# Design review: a nanobody against a PARP-type domain

The target was a PARP-type domain-containing protein from Bacteria candidate phyla.

Target sequence: MDEHTLREKARSVLHNGKLPNRRPDRTWGGPGVGAACAICDLPVARDQMEFEIQFVRDGDSPGLDKYHVHIRCFAAWELERKRDEH

Starting nanobody, numbered sequentially along the chain: QVQLQESGGGLVQAGGSLRLSCTTSGFISDNSIDSWFRQAPGEEREFVGAIPRRNGIADYADSVKGRFTISRDNAKNTFYLQMNSLKTEDTAVYYCAAYVYDPYTLTLITLYWGQGTQVTVSS

The two are predicted to dock like this:
């Protein structure tokens, strides 16, 4: 997947509410577990590194939302998120 | 205070090779991830590659896979970007960066950036 397509996917995920439009409350790095990347939808293979990003939900449905992302995909998403903050 | 400084940029002909270095100072935990980004003229900064310090397999942008390699020399507090088979579209300012974690909370503290080094690939 080229960088242009990845940036478009990251932008879509940021704006359509699939991921919260804010910094994760916690980020854990480790080997992939085969989960689908929340940004590119391709699996994070067990021989790849992933970020597991976590968001605390408050309010009517309290909880902890966990997502798996490739390192590359997380970088693209963070670049898009920071651009929108300005 | 963590600081990163790139070196090794310059002019190279297409098909050539160049190795960039990133020297780190300050404490960076073994949970950290060493990375490279680049920004071509008129473009937004883009990911090039990253390698976790602990037992990591490097991840690369598709445009550089098979041509670029990240490595690390712990004794020198330095990590590298080996760039082979360079193309004119690789012309950019290259930035090293480090994802630094708090080793106790495992919360990402920040992404530290170097100042950038120019790489120009002529045809």
């Amino acid at each position: 997947m080229d960088e242009h397509t990845l940036r478009e996917k990251a932008r879509s995920v940021l704006h359509n509410g699939k991921l919260p439009n804010r910094r994760p409350d916690r980020t854990w790095g480790g080997p992939g577990v085969g989960a689908a990347c929340a940004i590119c939808d391709l699996p994070v293979a067990r021989d790849q590194m992933e970020f597991e990003i976590q968001f605390v939900r408050d309010g009517d449905s309290p909880g902890l939302d966990k997502y798996h992302v490739h390192i590359r995909c997380f970088a693209a998403w963070e670049l898009e998120r920071k651009r929108d903050e300005h | 205070q963590v600081q990163l400084q790139e070196s090794g940029g310059g002019l190279v002909q297409a098909g050539g090779s160049l190795r960039l270095s990133c020297t780190t100072s300050g404490f960076i935990s073994d949970n950290s991830i060493d990375s490279w980004f680049r920004q071509a003229p008129g473009e937004e900064r883009e990911f090039v590659g990253a390698i976790p310090r602990r037992n990591g397999i490097a991840d690369y942008a598709d445009s550089v896979k098979g041509r670029f390699t990240i490595s690390r020399d712990n004794a020198k507090n330095t990590f590298y970007l080996q760039m082979n088979s360079l193309k004119t579209e690789d012309t950019a300012v290259y930035y090293c960066a480090a994802y630094v974690y708090d080793p106790y909370t495992l919360t990402l503290i920040t992404l530290y950036w170097g100042q950038g080094t120019q790489v120009t690939v002529s045809s």

All structures and outcomes here are computed predictions, untested by experiment.

## Design 1

The starting nanobody, the first reference, received tyrosine 99 to glutamate and leucine 108 to isoleucine in CDR3. Tyr99 had rested against target Phe51 and Phe74, while Leu108 had only grazed the surface. Computationally, this binder bound far less favorably than the reference. No reliable pose emerged, possibly because a charge is costly to bury against phenylalanines.

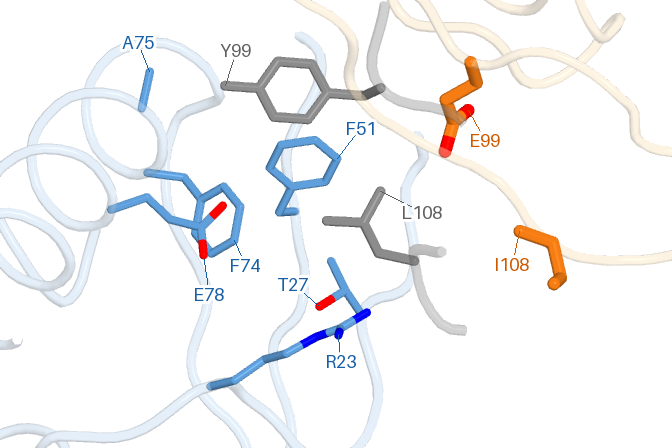
Tyrosine 99 to glutamate and leucine 108 to isoleucine, overlaid on the earlier pose, with old side chains gray, new ones orange and target residues, including Phe51 and Phe74, blue. Throughout, dashed lines are the polar contacts of just the one model drawn; the text counts only contacts that most of the models share.

## Design 2

The mutations were tyrosine 101 to tryptophan, threonine 107 to asparagine and leucine 108 to threonine. All three CDR3 residues had made only glancing contacts, mainly around target Thr27. The variant was predicted to associate more readily and became the reference. Trp101 lay against target Thr27, Gly29 and Phe51, and Asn107 against Trp28. Both hydrogen-bonded to the Thr27 backbone, probably fastening the loop to that strand, while Thr108 stayed peripheral.

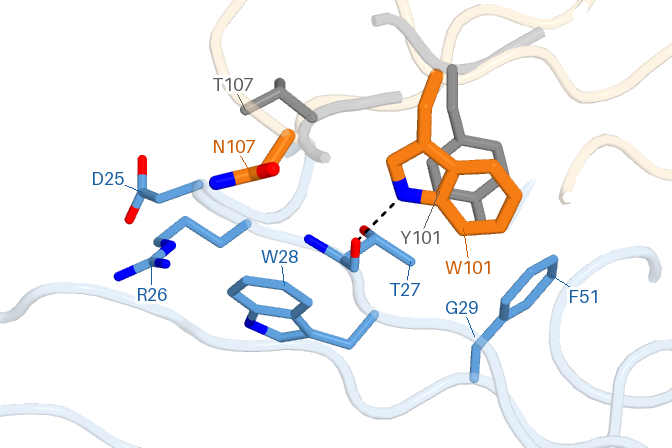
Tyrosine 101 to tryptophan and threonine 107 to asparagine, beside target Thr27, Trp28 and Phe51.

## Design 3

Isoleucine 57 to methionine in CDR2 accompanied isoleucine 109 to valine. Ile57 had touched target Asp47, and Ile109 target Thr27, Phe51 and Phe74. The modelled interface was much more stable, and both mutations were kept. Met57 additionally reached target Pro31, Val109 gave up Phe51, and binder Asp59 gained a hydrogen bond to the target's Met49 backbone. Flexible methionine may have helped CDR2 settle, although neither mutation was tested alone.

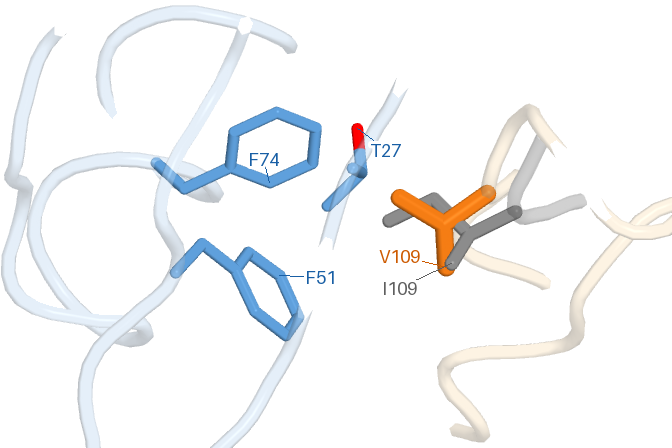
Isoleucine 109 to valine, with target Thr27, Phe51 and Phe74.

## Design 4

Isoleucine 33 to methionine in CDR1 was paired with threonine 110 to serine. Ile33 had contacted target Met49 and Phe51, and Thr110 had hydrogen-bonded to target Arg23. Against the reference, the predicted hold was far looser. Met33 added target Ile71, but the Arg23 bond and binder Asp59's backbone bond disappeared. The longer side chain at 33 may have displaced CDR2.

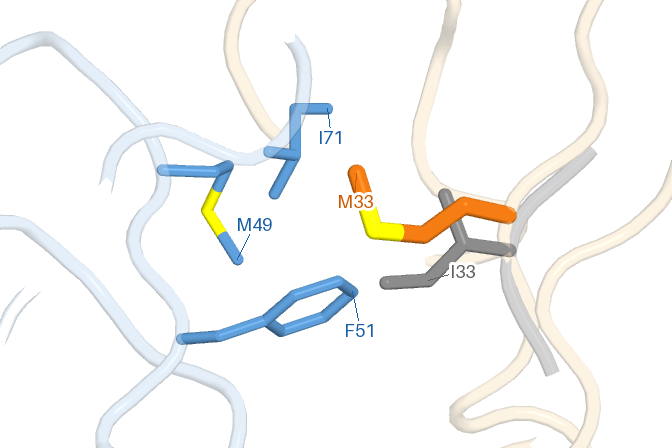
Isoleucine 33 to methionine, with target Met49, Phe51 and Ile71.

## Design 5

This design combined isoleucine 33 to glutamine with tryptophan 101 to serine. Both original residues had leaned on target Phe51. Computed binding compared very unfavorably with the reference. The binder could not be placed confidently, perhaps because two polar replacements left that ring poorly covered.

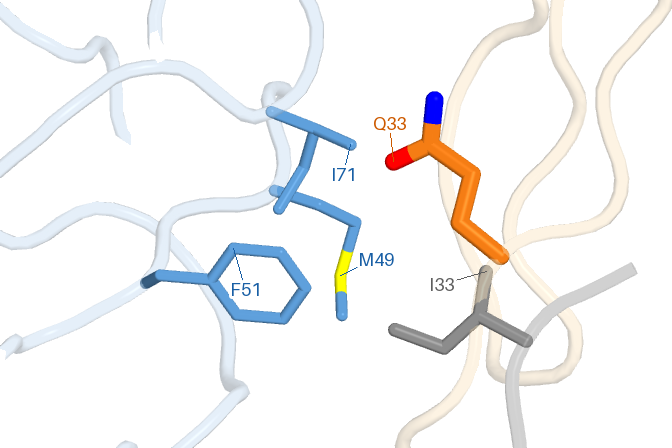
Isoleucine 33 to glutamine, near target Met49, Phe51 and Ile71.

## Design 6

The mutations were aspartate 59 to tyrosine, tryptophan 101 to glutamine and threonine 108 to arginine. Asp59 and Trp101 had bonded to the target backbone, and Thr108 had touched target Arg23 and Asp25. The variant was expected to associate far less readily. It had no dependable pose, which may reflect the replacement of two anchors together.

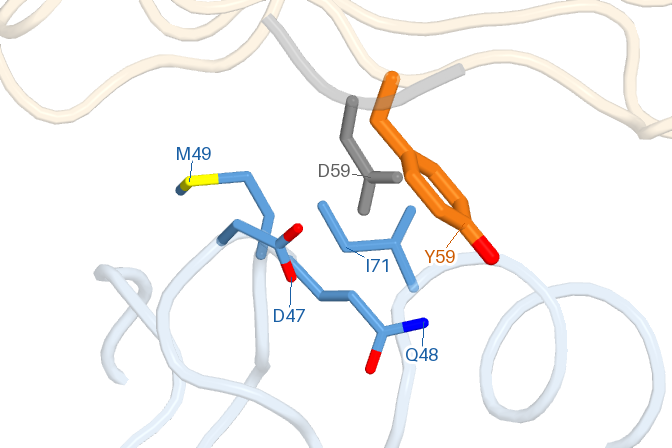
Aspartate 59 to tyrosine, beside target Gln48 and Met49.

## Design 7

Proline 52 to arginine came with threonine 110 to tyrosine. Pro52 had touched target Met49, and Thr110 had bonded to target Arg23. The interface was predicted to be more stable, making this the new reference. Arg52 hydrogen-bonded to the target's Gly29 backbone, and Tyr110 lay against Arg23. Binder Ala50 and Met57 now met Met49, and Ile33 reached target Ile71, suggesting a closer hydrophobic fit.

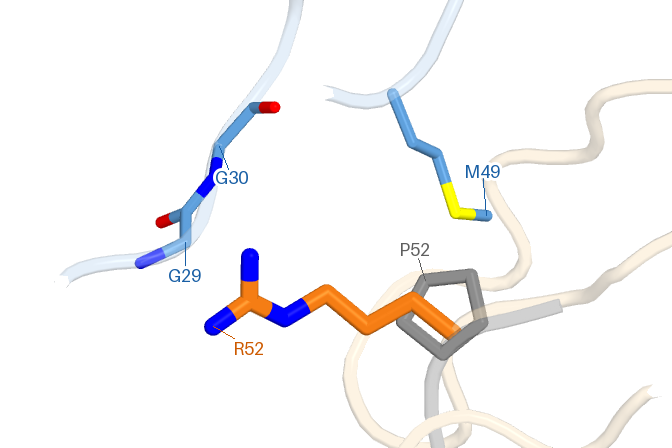
Proline 52 to arginine, with target Gly29, Gly30 and Met49.

## Design 8

Isoleucine 33 to leucine was combined with aspartate 59 to tyrosine. Ile33 had contacted target Met49, Phe51 and Ile71, while Asp59 had held both its backbone bond and a salt bridge to target Arg72. The modelled hold was far looser than the reference's. No credible pose was found. Tyrosine cannot form that salt bridge, and leucine's different branching may also have fitted poorly.

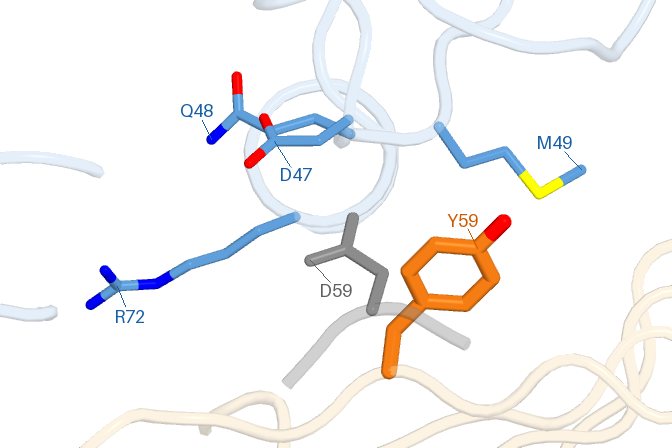
Aspartate 59 to tyrosine, near target Met49 and Arg72.

## Design 9

The mutations were isoleucine 33 to valine and asparagine 107 to leucine. Ile33 had touched target Met49, Phe51 and Ile71, and Asn107 target Arg26 and Thr27. Computationally, the binder bound comparably to the reference, which was retained. Val33 kept only Met49, while Leu107 preserved both partners. The Thr27 bond ran between backbones, which probably made it tolerant of the swap.

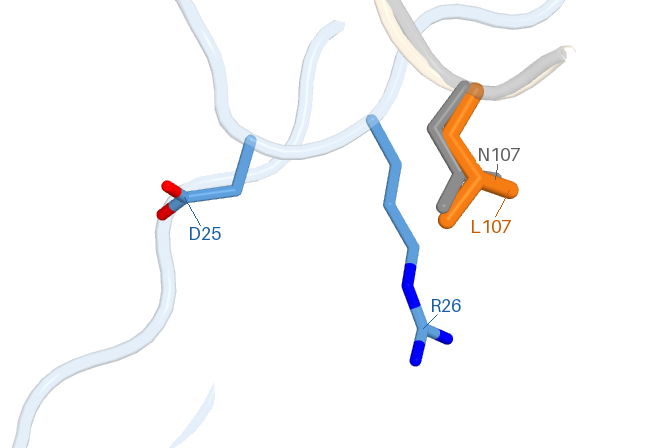
Asparagine 107 to leucine, beside target Asp25 and Arg26.

## Design 10

Arginine 52 to tyrosine accompanied asparagine 107 to aspartate. The old residues had bonded to the target backbone at Gly29 and Thr27, respectively. The variant was predicted to associate much less readily. Asp107 gained a salt bridge to target Arg26, but the Gly29 bond vanished and Tyr52 replaced binder Ile33 and Ala50 against target Met49. That rearrangement apparently outweighed the new charge pair.

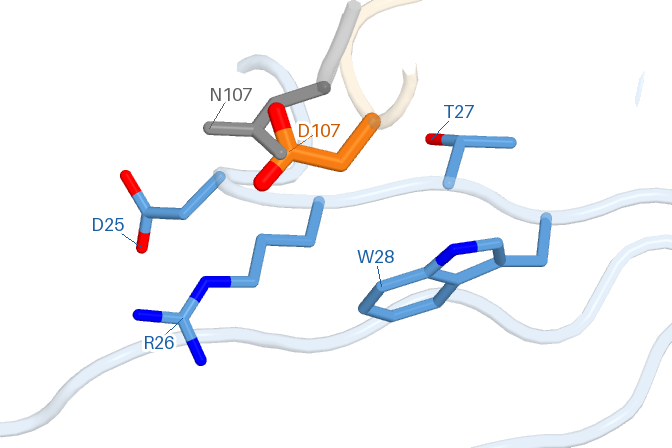
Asparagine 107 to aspartate, with target Arg26, Thr27 and Trp28.

## Design 11

This design carried arginine 52 to lysine and tryptophan 101 to tyrosine. Arg52 had bonded to target Gly29, while Trp101 had bonded to Thr27 and covered Phe51. The modelled interface was about as stable as before, and the reference stood. Both backbone bonds survived, and Tyr101 added one to Gly29, perhaps offsetting its lost packing.

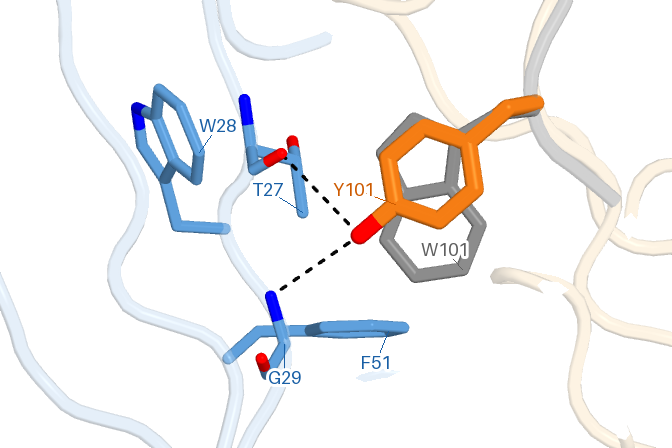
Tryptophan 101 to tyrosine, near target Thr27, Gly29 and Phe51.

## Design 12

The mutations were methionine 57 to glycine, alanine 58 to asparagine and tyrosine 110 to aspartate. Met57 had spanned target Pro31 and Asp47 through Met49, Ala58 had skimmed the surface, and Tyr110 had touched target Arg23. The predicted hold was far looser. Asp110 formed a salt bridge with Arg23, but Gly57 scarcely reached the target, and binder Ile33 and Ala50 left Met49. Lost packing probably dominated.

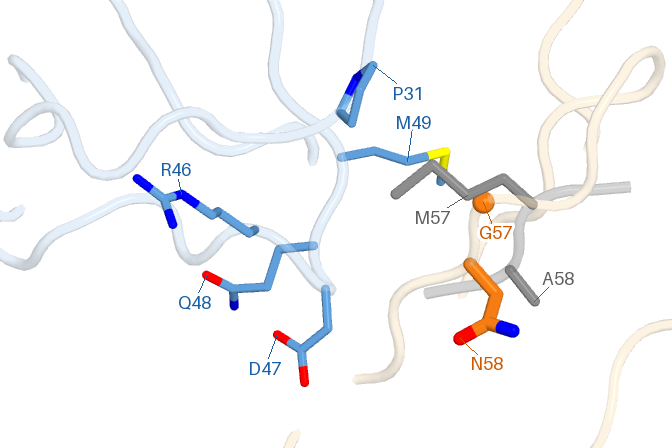
Methionine 57 to glycine and alanine 58 to asparagine, beside target Pro31, Asp47 and Met49.

## Design 13

Tyrosine 99 to phenylalanine was paired with valine 109 to proline. Both old residues had touched target Phe51, and Tyr99 had bonded to the target's Ile71 backbone. Computed binding compared unfavorably with the reference. Phe99 kept its packing and added target Phe74 but lost the bond, while Pro109 left both phenylalanines. Either loss could have outweighed new hydrogen bonds to target Arg23 and Thr27.

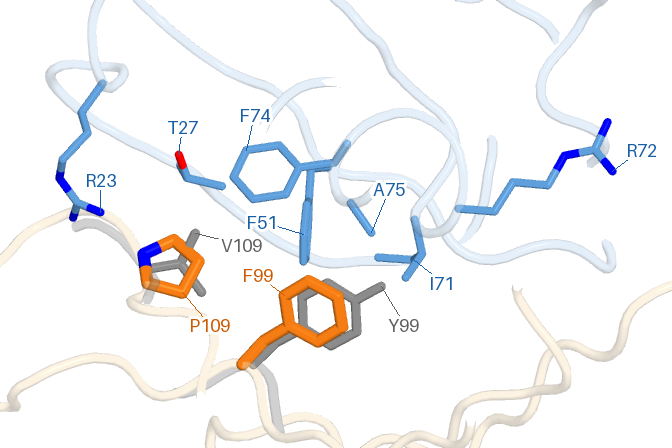
Tyrosine 99 to phenylalanine and valine 109 to proline, with target Phe51, Ile71 and Phe74.

## Design 14

The mutations were alanine 50 to arginine, arginine 52 to lysine and tyrosine 99 to arginine. The old residues' target partners had included Met49, Gly29 and Phe51, respectively. The variant was expected to associate far less readily. Its placement was uncertain. Lysine had been tolerated in design 11, so the arginines facing hydrophobic surface were the likelier cause.

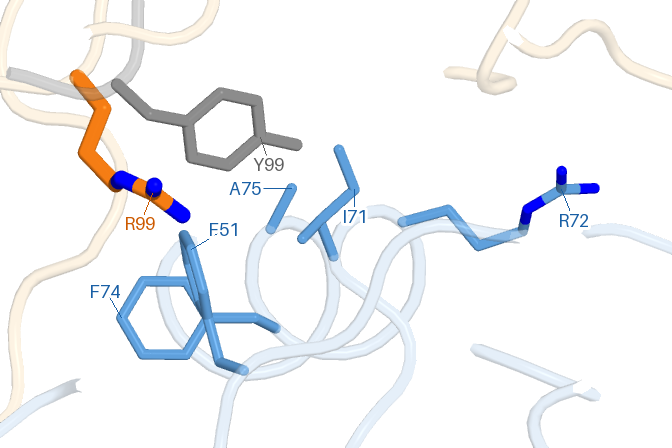
Tyrosine 99 to arginine, overlaid on the earlier pose near target Phe51, Ile71 and Phe74.

## Design 15

Isoleucine 33 to tryptophan came with isoleucine 51 to arginine. Binder Ile33 had sat against target Met49, Phe51 and Ile71, while binder Ile51 had brushed Met49. The predicted interface was much less stable. Trp33 added target Gly29, Arg51 made no lasting contact, and binder Asp59 lost its backbone bond. As in design 4, bulk at 33 may have shifted CDR2.

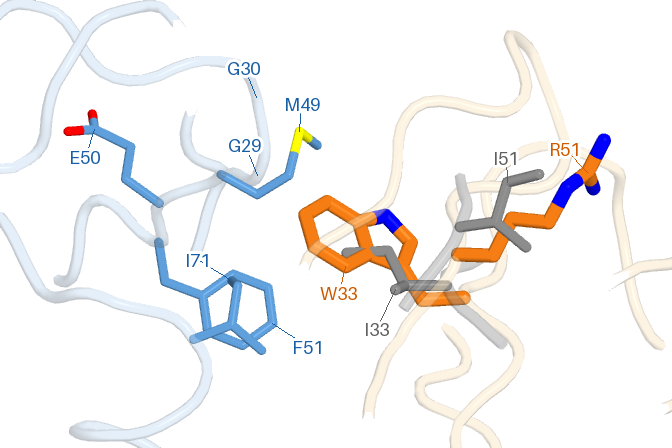
Isoleucine 33 to tryptophan and isoleucine 51 to arginine, beside target Gly29, Met49 and Phe51.

## Design 16

This design combined tyrosine 99 to glutamate, valine 109 to lysine and tyrosine 110 to leucine. Tyr99 and Val109 had together covered target Phe51, Ile71 and Phe74, and Tyr110 had touched Arg23. The computed hold was far looser. No trustworthy pose resulted, again suggesting that this patch disfavored charge.

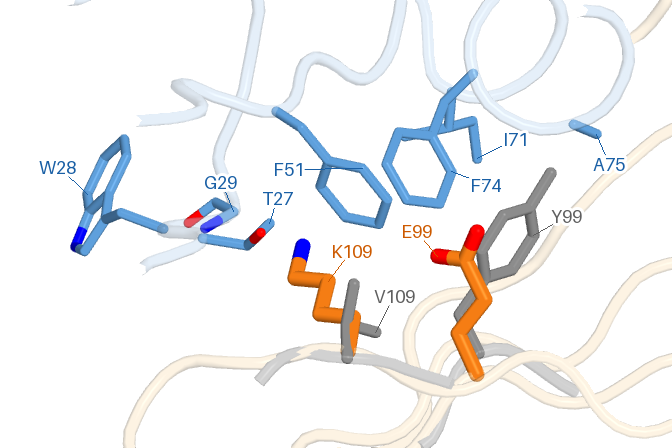
Tyrosine 99 to glutamate and valine 109 to lysine, overlaid on the earlier pose near target Phe51 and Phe74.

## Design 17

The mutations were methionine 57 to aspartate, tyrosine 99 to lysine and leucine 111 to isoleucine. The old residues' target partners had included Asp47, Phe51 and Ala75, respectively. Computationally, the binder bound far less favorably than the reference. Its pose was unresolved, though burial of Lys99 and repulsion between Asp57 and target Asp47 were plausible causes.

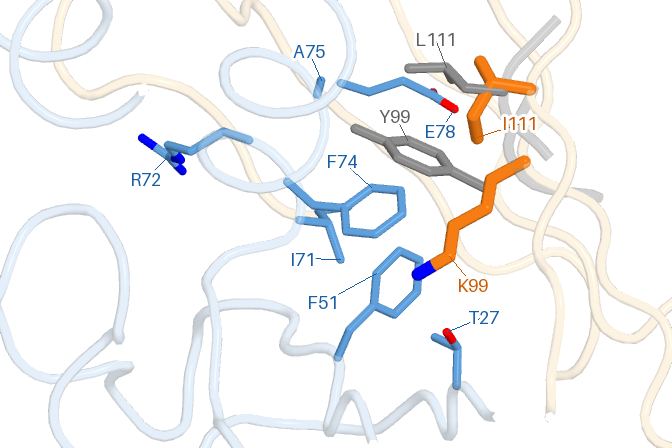
Tyrosine 99 to lysine and leucine 111 to isoleucine, overlaid on the earlier pose near target Phe51 and Ala75.

## What the predictions favored

Design 7 was the best overall, with a confidently modelled interface and far better predicted binding than the start. It carried Arg52, Met57, Trp101, Asn107, Thr108, Val109 and Tyr110.

Final sequence: QVQLQESGGGLVQAGGSLRLSCTTSGFISDNSIDSWFRQAPGEEREFVGAIRRRNGMADYADSVKGRFTISRDNAKNTFYLQMNSLKTEDTAVYYCAAYVWDPYTLNTVYLYWGQGTQVTVSS

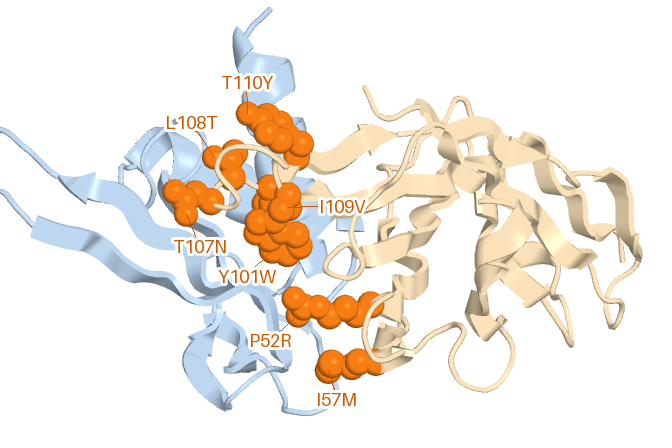
The final complex, with the target pale blue, the binder pale orange and side chains differing from the start as orange spheres.

The predictions favored uncharged cover for target Met49, Phe51, Ile71 and Phe74. On the binder, this meant isoleucine or valine at 33, methionine at 57, tyrosine at 99 and valine at 109. Around that patch, they favored hydrogen bonds to the target backbone from arginine or lysine at 52, aspartate at 59, tryptophan or tyrosine at 101, and the main chain at 107.

They disfavored designs with charge at 99, long or bulky residues at 33, tyrosine at 59, or salt bridges gained at the expense of packing on target Met49. Because every design combined mutations, these individual preferences remain inferences.